Recognition of a helix-and-loop surface on KorC

A proline lies in a loop at one end of this site on the bacterial protein KorC, just past a helix bearing small and branched hydrophobic side chains. A second helix, near the start of the chain, adds polar and acidic groups. The binder is an 84-residue minibinder. All structures here are modeled, so read every effect on binding as a prediction rather than a measurement.

Target sequence: MSENNTEVIRGLIEAGTFNGYTLVNGEDWQKPTPQEIELVRALIPMTDIQLANRLDVDERTIRKWKSGQTRMVYTTWCCLCWLAGLGMPLDKIISG

Starting binder sequence: NEFVRKIYGSGLSALLLEPNNKEIGKEIEEVYEELSPEQREIVDGFIDLIGKAASKMKSPKRRHAALKGLLRILENAKIRLAAQ

Co-folded model of the target and the binder:
């Protein structure tokens, strides 16, 4: 299950439609676009309320990521990737 | 049906013609037809994304994995936004 989600993202990186530098250590991290955030969000089988509770954020914050109104923070992004079954971003460089 | 209309002439329609993708294509169509208009609205962009990306993937295995990811995104839409 989680291996397939990783393989999907690897395929999108290969295709040039997902920036692999979103999946690196925070020192070199490039912020994901709203589209990239929504893709990772789409891989998480939760309602917005459930996700907001898991992350201890307001539900509206999740919607603001989609519109680009709220800046994505690296640690929150790491949690999204983990919940989506992609593992922590810092491990991506080591495994890739 | 709505799925056929959505993918007409797209990269996804070409991908679903590959022999290894027949079963997954059927599953994707079935789930998409079950989605409400609101649920389809949140997933249609991913259909476009996967269709474009798949043509640039070198491996049939990777293209098939992209379709499985798309199926998961469609199934998750049912969880993310309850149908009326």
């Amino acid at each position: 299950m989680s291996e397939n989600n990783t393989e999907v993202i690897r395929g999108l990186i290969e295709a040039g439609t997902f920036n692999g530098y979103t999946l690196v250590n925070g020192e070199d991290w490039q912020k994901p676009t709203p589209q990239e955030i929504e893709l990772v969000r789409a891989l998480i089988p939760m309602t917005d309320i459930q996700l907001a509770n898991r992350l201890d954020v307001d539900e509206r914050t999740i919607r603001k990521w989609k519109s680009g109104q709220t800046r994505m923070v690296y640690t929150t992004w790491c949690c999204l990737c983990w919940l989506a079954g992609l593992g922590m971003p810092l491990d991506k460089i080591i495994s890739g | 049906n709505e799925f056929v209309r959505k993918i007409y002439g797209s990269g996804l329609s070409a991908l679903l013609l590959e022999p290894n993708n027949k079963e997954i294509g059927k599953e994707i169509e079935e789930v998409y037809e079950e989605l409400s208009p609101e649920q389809r609205e949140i997933v249609d962009g991913f259909i476009d994304l996967i269709g474009k990306a798949a043509s640039k993937m070198k491996s049939p295995k990777r293209r098939h994995a992209a379709l499985k990811g798309l199926l998961r995104i469609l199934e998750n839409a049912k969880i993310r936004l309850a149908a009326q």

The binder initially meets the target through its fourth and fifth helices and the loop between them. Each mutant carries one or more swaps in the binder and is compared with the template, the best design up to that point.

R72Q is predicted to boost binding. The arginine, on the fifth helix, rests against target N5 and hydrogen-bonds to it, whereas the glutamine has no lasting partner. Binder R62 meanwhile shifts its packing from target G11 to E7. These contacts do not explain the gain, but Q72 enters the template.

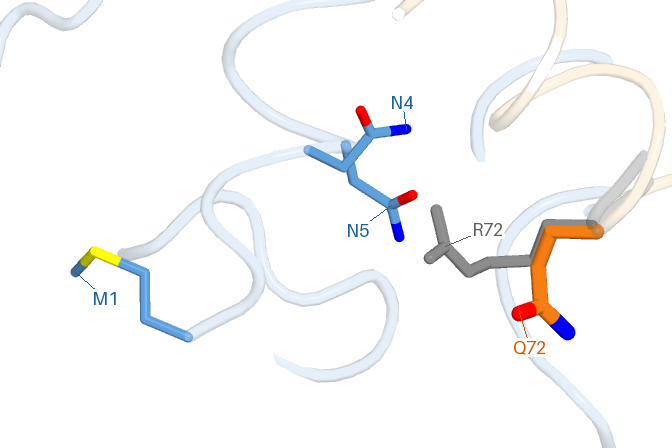
R72Q beside target M1, N4 and N5, with the old side chain gray, the new one orange and target residues blue. Each close-up shows one of several predicted models, with close polar atoms joined by dashes; a bond that most other predictions lack is treated as absent in the text.

Together, L49T, A53R, K68E and N76D are predicted to destabilize the complex severely. No reliable pose emerges. In the template, binder L49 leans on target T17, A53 lies close to target L12 and A15, K68 meets target N4, and N76 bonds to the backbone of target A42. Aspartate cannot donate a hydrogen bond as asparagine does, which is one possible cause.

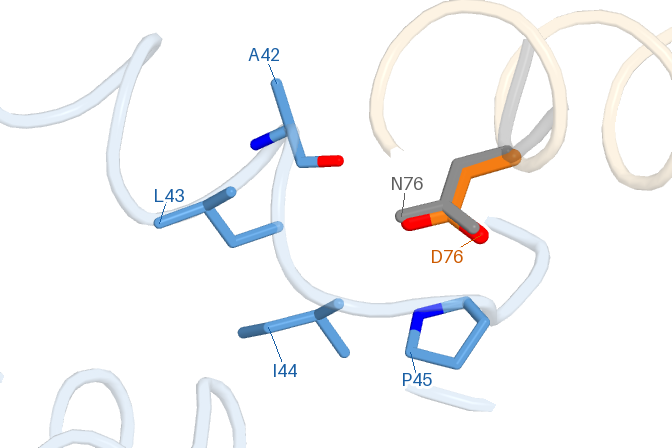
N76D, overlaid on the template's pose, near target A42, L43 and P45.

The mutant with F46Y, R62E, I73L and R80D is computed to be highly unfavorable, and its placement is also uncertain. It alters the side chains covering target L39, A42 and L43, and reverses the charges that pair with target E7, E14 and E38. The blame cannot be apportioned.

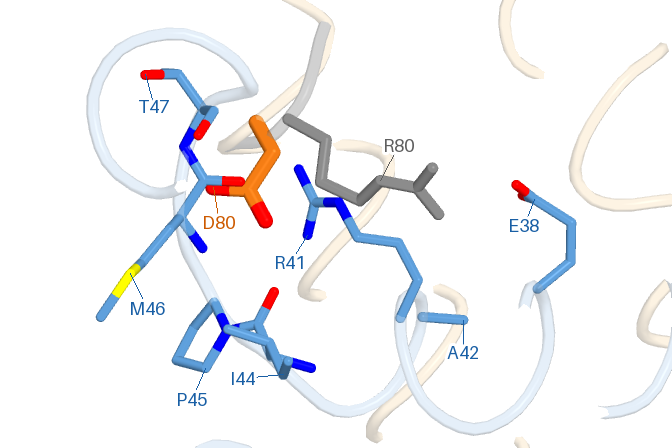
R80D, overlaid on the template's pose, near target E38, R41 and A42.

A53S, R62M, I73M and R80N are jointly predicted to diminish binding. Binder S53 gains a hydrogen bond to target T17, M73 extends to target L39, and N80 bonds to target D48. However, the salt bridges of both arginines disappear, and binder I79 leaves target P45 and M46. The new contacts apparently fail to repay the losses.

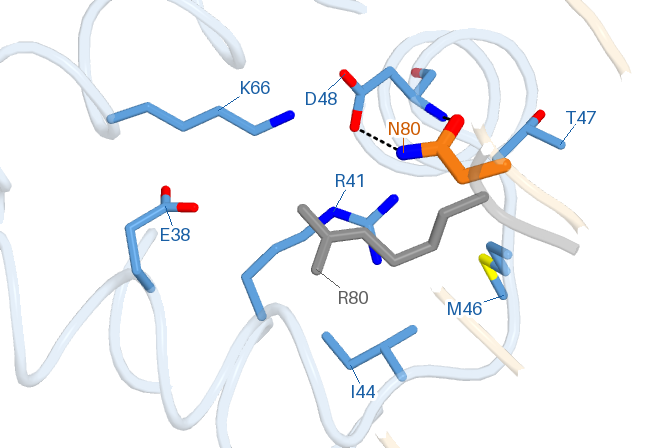
R80N with target E38, R41, T47 and D48.

R62K alone is predicted to be damaging. The arginine, early in the fifth helix, bridges target E7 and E14 and lies against R10. Lysine pairs only with E14, and the backbone hydrogen bond from binder K58 to that glutamate is lost. Keeping the charge evidently does not reproduce the arginine's arrangement in this template.

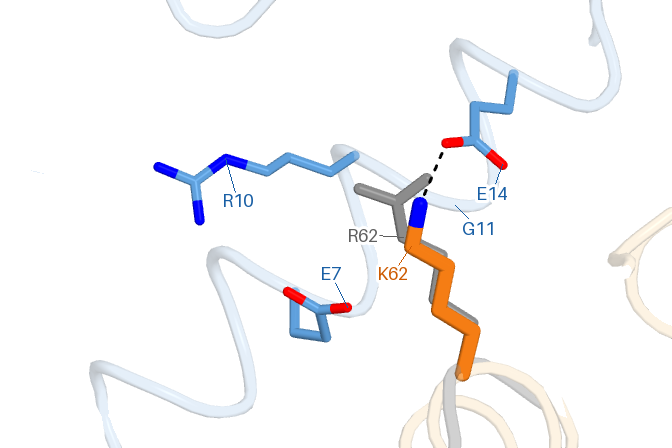
R62K facing target E7, R10 and E14.

Combining K56I, A66W, K68T and I73R is predicted to diminish binding sharply, and the model cannot settle on a pose. Tryptophan adds bulk where binder A66 grazes target V8, and arginine brings charge where I73 covers target A42 and L43. Either could be disruptive, as could removing the lysines that meet target A15 and N4.

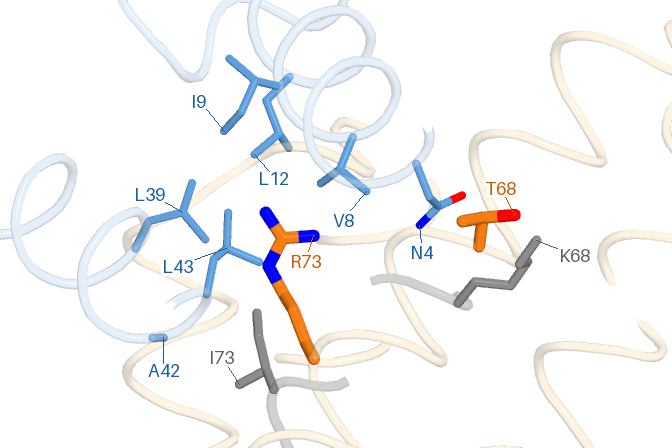
I73R and K68T, overlaid on the template's pose, near target N4, A42 and L43.

I79F is computed to be unfavorable. Late in the fifth helix, the isoleucine sits against target P45 and M46. The phenylalanine keeps these partners and reaches target Q50, so the contacts offer no clear reason for the decline.

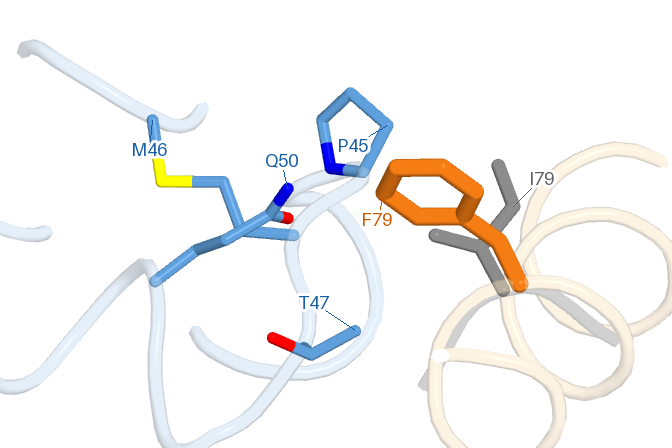
I79F beside target P45, M46 and Q50.

The set K58Y, N76W, I79T and R80D is predicted to be very damaging. Binder Y58 preserves the backbone bond to target E14. W76 trades the bond to target A42 for one to the backbone of M46, and T79 disengages. D80 gives up the salt bridge to target E38 and sits near target D48, where like charges may repel.

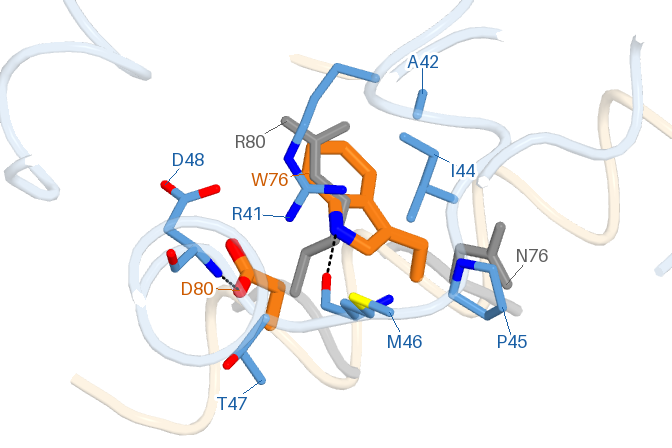
R80D and N76W among target R41, A42, M46 and D48.

With M57S, A65K, I73R and N76A, the complex is predicted to be greatly destabilized, and no dependable pose is found. Serine shortens the loop methionine that covers target G11 and L12, lysine may crowd target E7, and alanine removes the amide that bonds to target A42. Arginine again replaces a hydrophobic contact at binder position 73, though never in isolation.

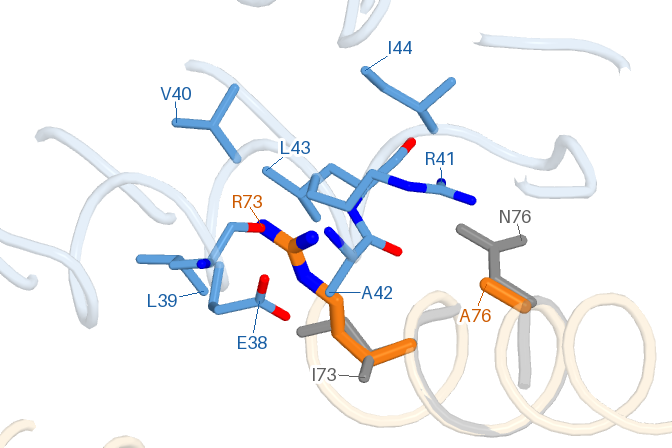
I73R and N76A, overlaid on the template's pose, near target L39, A42 and L43.

K68Y is predicted to diminish binding. The lysine lies along target N4, which the tyrosine only brushes. A flexible chain may follow this polar edge more readily than a rigid ring.

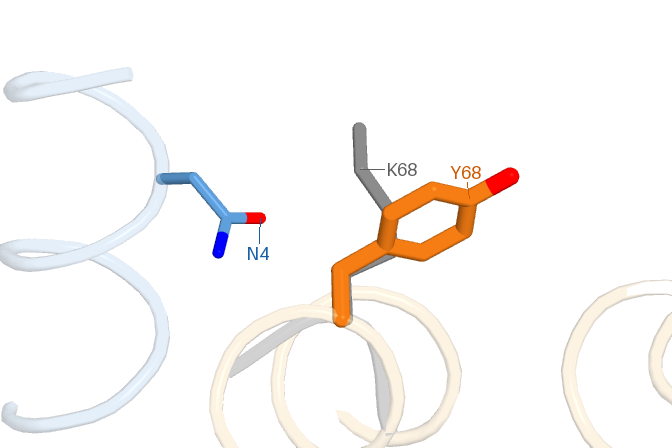
K68Y next to target N4.

A53G, K68D, I73V and R80H together are computed to be strongly unfavorable. Binder G53 and D68 scarcely reach the target, V73 loses target L43, and F46 withdraws from target E38 and A42. H80 hydrogen-bonds to target R41 and the backbone of I44 but forms no bridge to E38. The interface seems to loosen in several places at once.

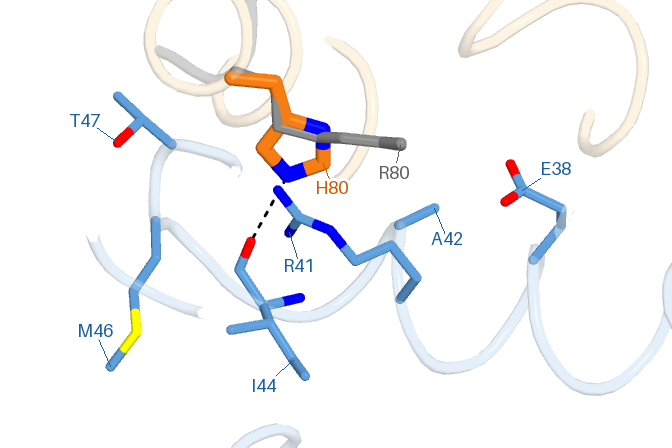
R80H with target E38, R41, A42 and I44.

For K58I, R62N, A66G and R80H, the predicted damage is severe, and the binder's position is unresolved. The swaps remove the arginines paired with target E7, E14 and E38, alter the loop beside target E14, and put a glycine in the fifth helix. Lost ion pairs and a less stable helix are both plausible causes.

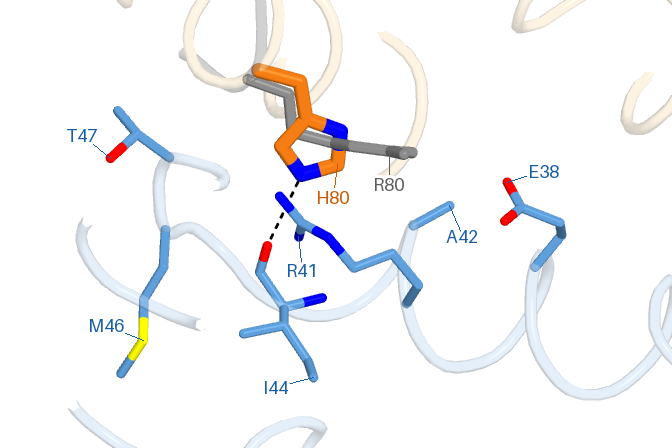
R80H in the vicinity of target E38, R41 and A42.

I79W is predicted to destabilize the complex. The tryptophan retains the isoleucine's contacts with target P45 and M46 and adds T47. As with phenylalanine, wider contact brings no benefit, which suggests that this spot suits a large ring poorly.

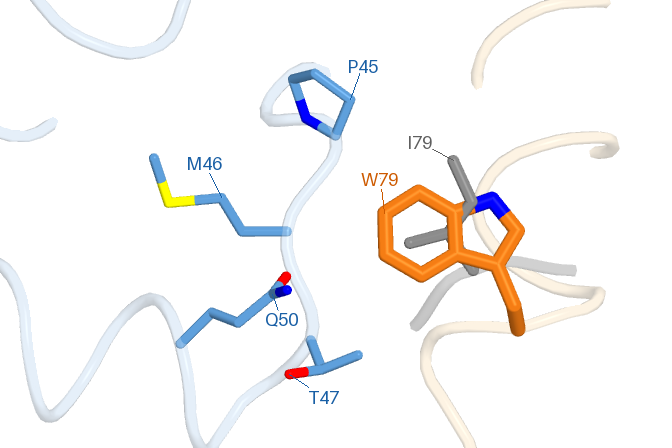
I79W beside target P45, M46 and T47.

R80Y is computed to be unfavorable. The arginine lies against target R41, despite their like charges, and forms a salt bridge with target E38. Tyrosine packs against target R41, A42 and T47, and binder A83 also reaches T47. Because this swap stands alone, it suggests that the ion pair is worth more than the added packing.

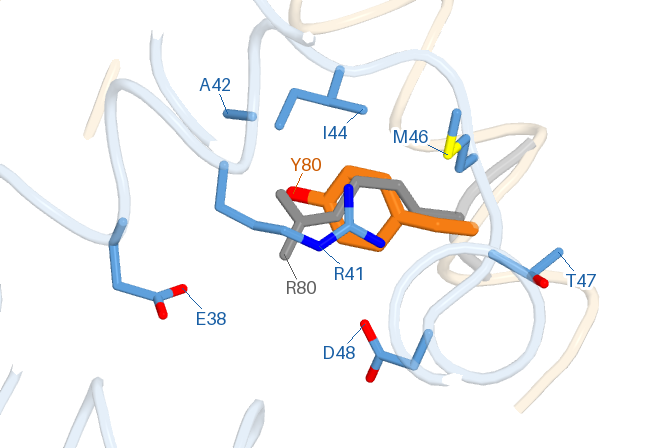
R80Y among target E38, R41, A42 and T47.

F46S, L49I, A53G and R62E are together predicted to be advantageous. On the fourth helix, S46 only skims target E38, L39 and A42, which the phenylalanine covered, and G53 stays in light contact. Binder I49 and I50 now pack against target L39, K52 takes over target T17, and R80 adds target A42. Smaller side chains may let the helix settle differently. The gain comes although E62 forfeits the salt bridges and sits near the like-charged target E14, and binder K56, K58 and I79 lose their contacts with target A15, E14 and M46, respectively. No single swap can be credited, and all four join the template.

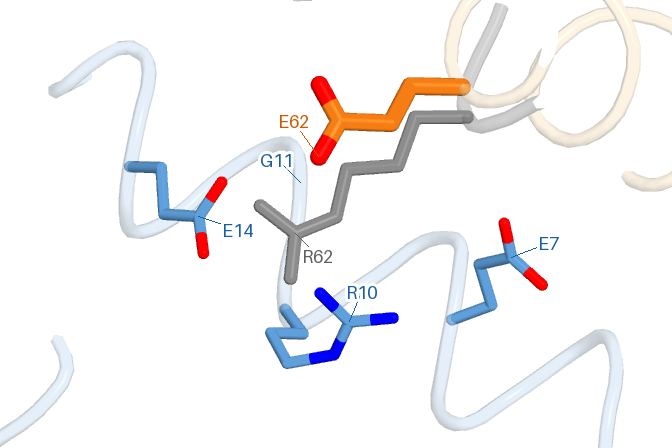
R62E facing target E7, R10 and E14.

G45S is predicted to be tolerated, leaving binding about the same. The glycine, on the fourth helix, has no regular partner. Serine just reaches target E38, and binder I79 regains target M46. With no clear gain, the template keeps glycine.

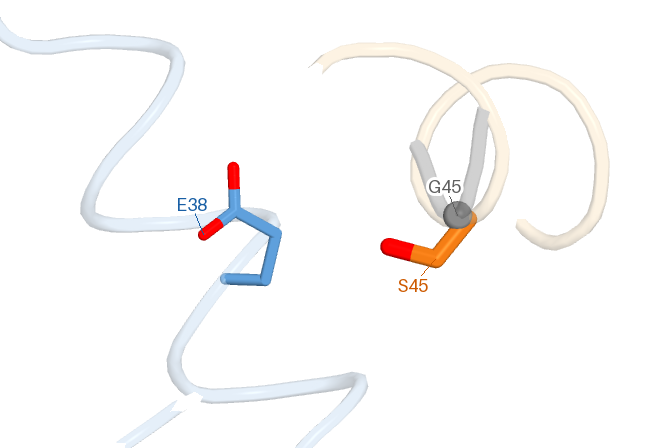
G45S near target E38.

The mutant bearing E41K, G53S, K56V and I79R is predicted to diminish binding greatly. Binder K41 makes no lasting contact, S53 bonds to target T17, V56 meets target A15, and R79 stays on target P45. Yet binder I49 and I50 leave target L39, I49 moving to target L12, and K52 leaves T17. Undoing the fourth helix's new packing may be the cost.

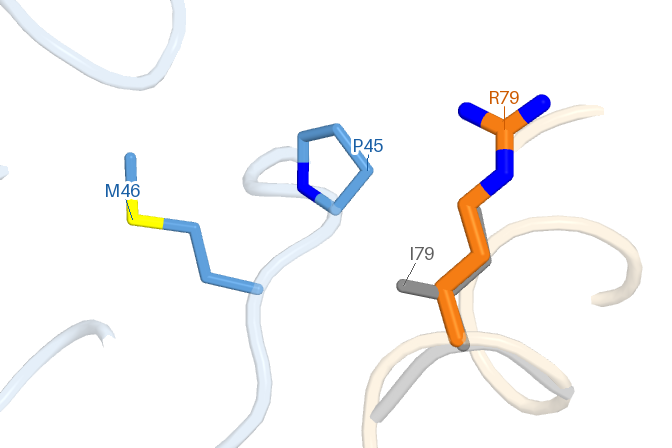
I79R beside target P45 and M46.

I42E, M57K, N76V and R80N are computed to be very unfavorable as a group, and the pose shifts. Binder E42 approaches the acidic target D48, and K57 abandons target G11 and L12. V76 loses the hydrogen bond to target A42, while N80 exchanges the bridge to target E38 for a bond to the backbone of M46. Binder A65 also parts from target N4 and E7, so both ends of the interface are disturbed.

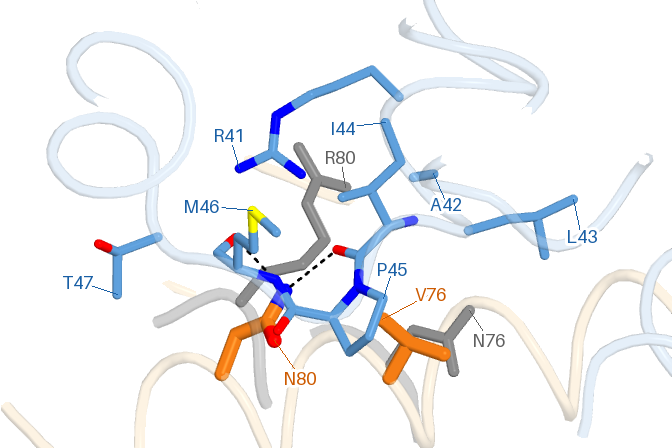
R80N and N76V near target A42, L43, P45 and M46, with the old binder overlaid on the new pose.

L74F is predicted to be neutral. Neither side chain at this fifth-helix position engages the target steadily. Binder K56 recovers target A15 as K52 releases target T17, and the swap is not kept.

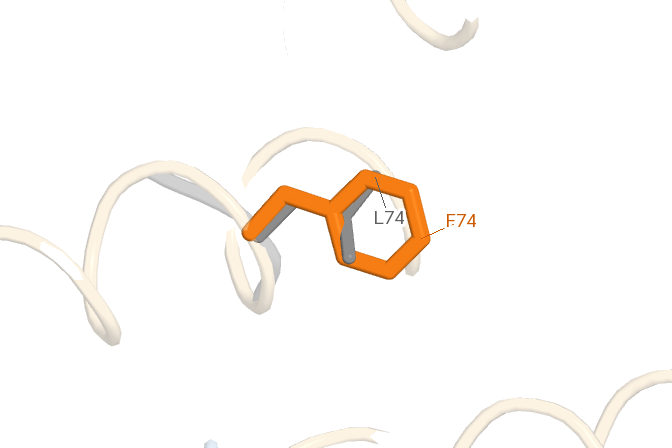
L74F, with no target residue close enough to be drawn.

The best design overall carries F46S, L49I, A53G, R62E and R72Q. It is predicted to bind better than the starting design, and its interface is modeled with confidence.

Final binder sequence: NEFVRKIYGSGLSALLLEPNNKEIGKEIEEVYEELSPEQREIVDGSIDIIGKGASKMKSPKERHAALKGLLQILENAKIRLAAQ

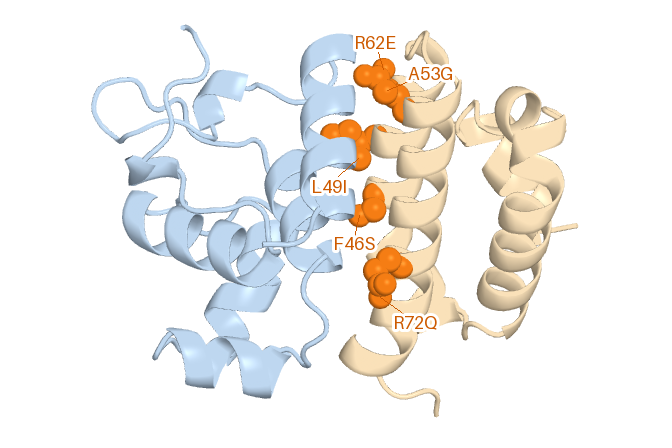
The whole final complex, with the target pale blue, the binder pale orange and the side chains that differ from the start as orange spheres.

The predictions favor hydrophobic cover for the target's nonpolar patches: binder I49 and I50 on target L39, I73 on target A42 and L43, and M57 on target G11 and L12. They also favor an amide at binder position 76 to bond with the backbone of target A42, and a small residue at 65 beside target N4 and E7. Most of these preferences rest on combined swaps. Single swaps give firmer support for arginine at binder position 80 opposite target E38, lysine at 68 along target N4, isoleucine at 79 on target P45, and glutamine over arginine at 72.

Binder position 62 depends on context: arginine is preferred to lysine in the earlier template, yet the best design carries glutamate alongside a repacked fourth helix. The models argue against aromatic replacements at binder positions 68, 79 and 80 and, less directly, against charge at 57 or 73 and aspartate near target D48. Additional contacts alone are no sign of better predicted binding on this surface.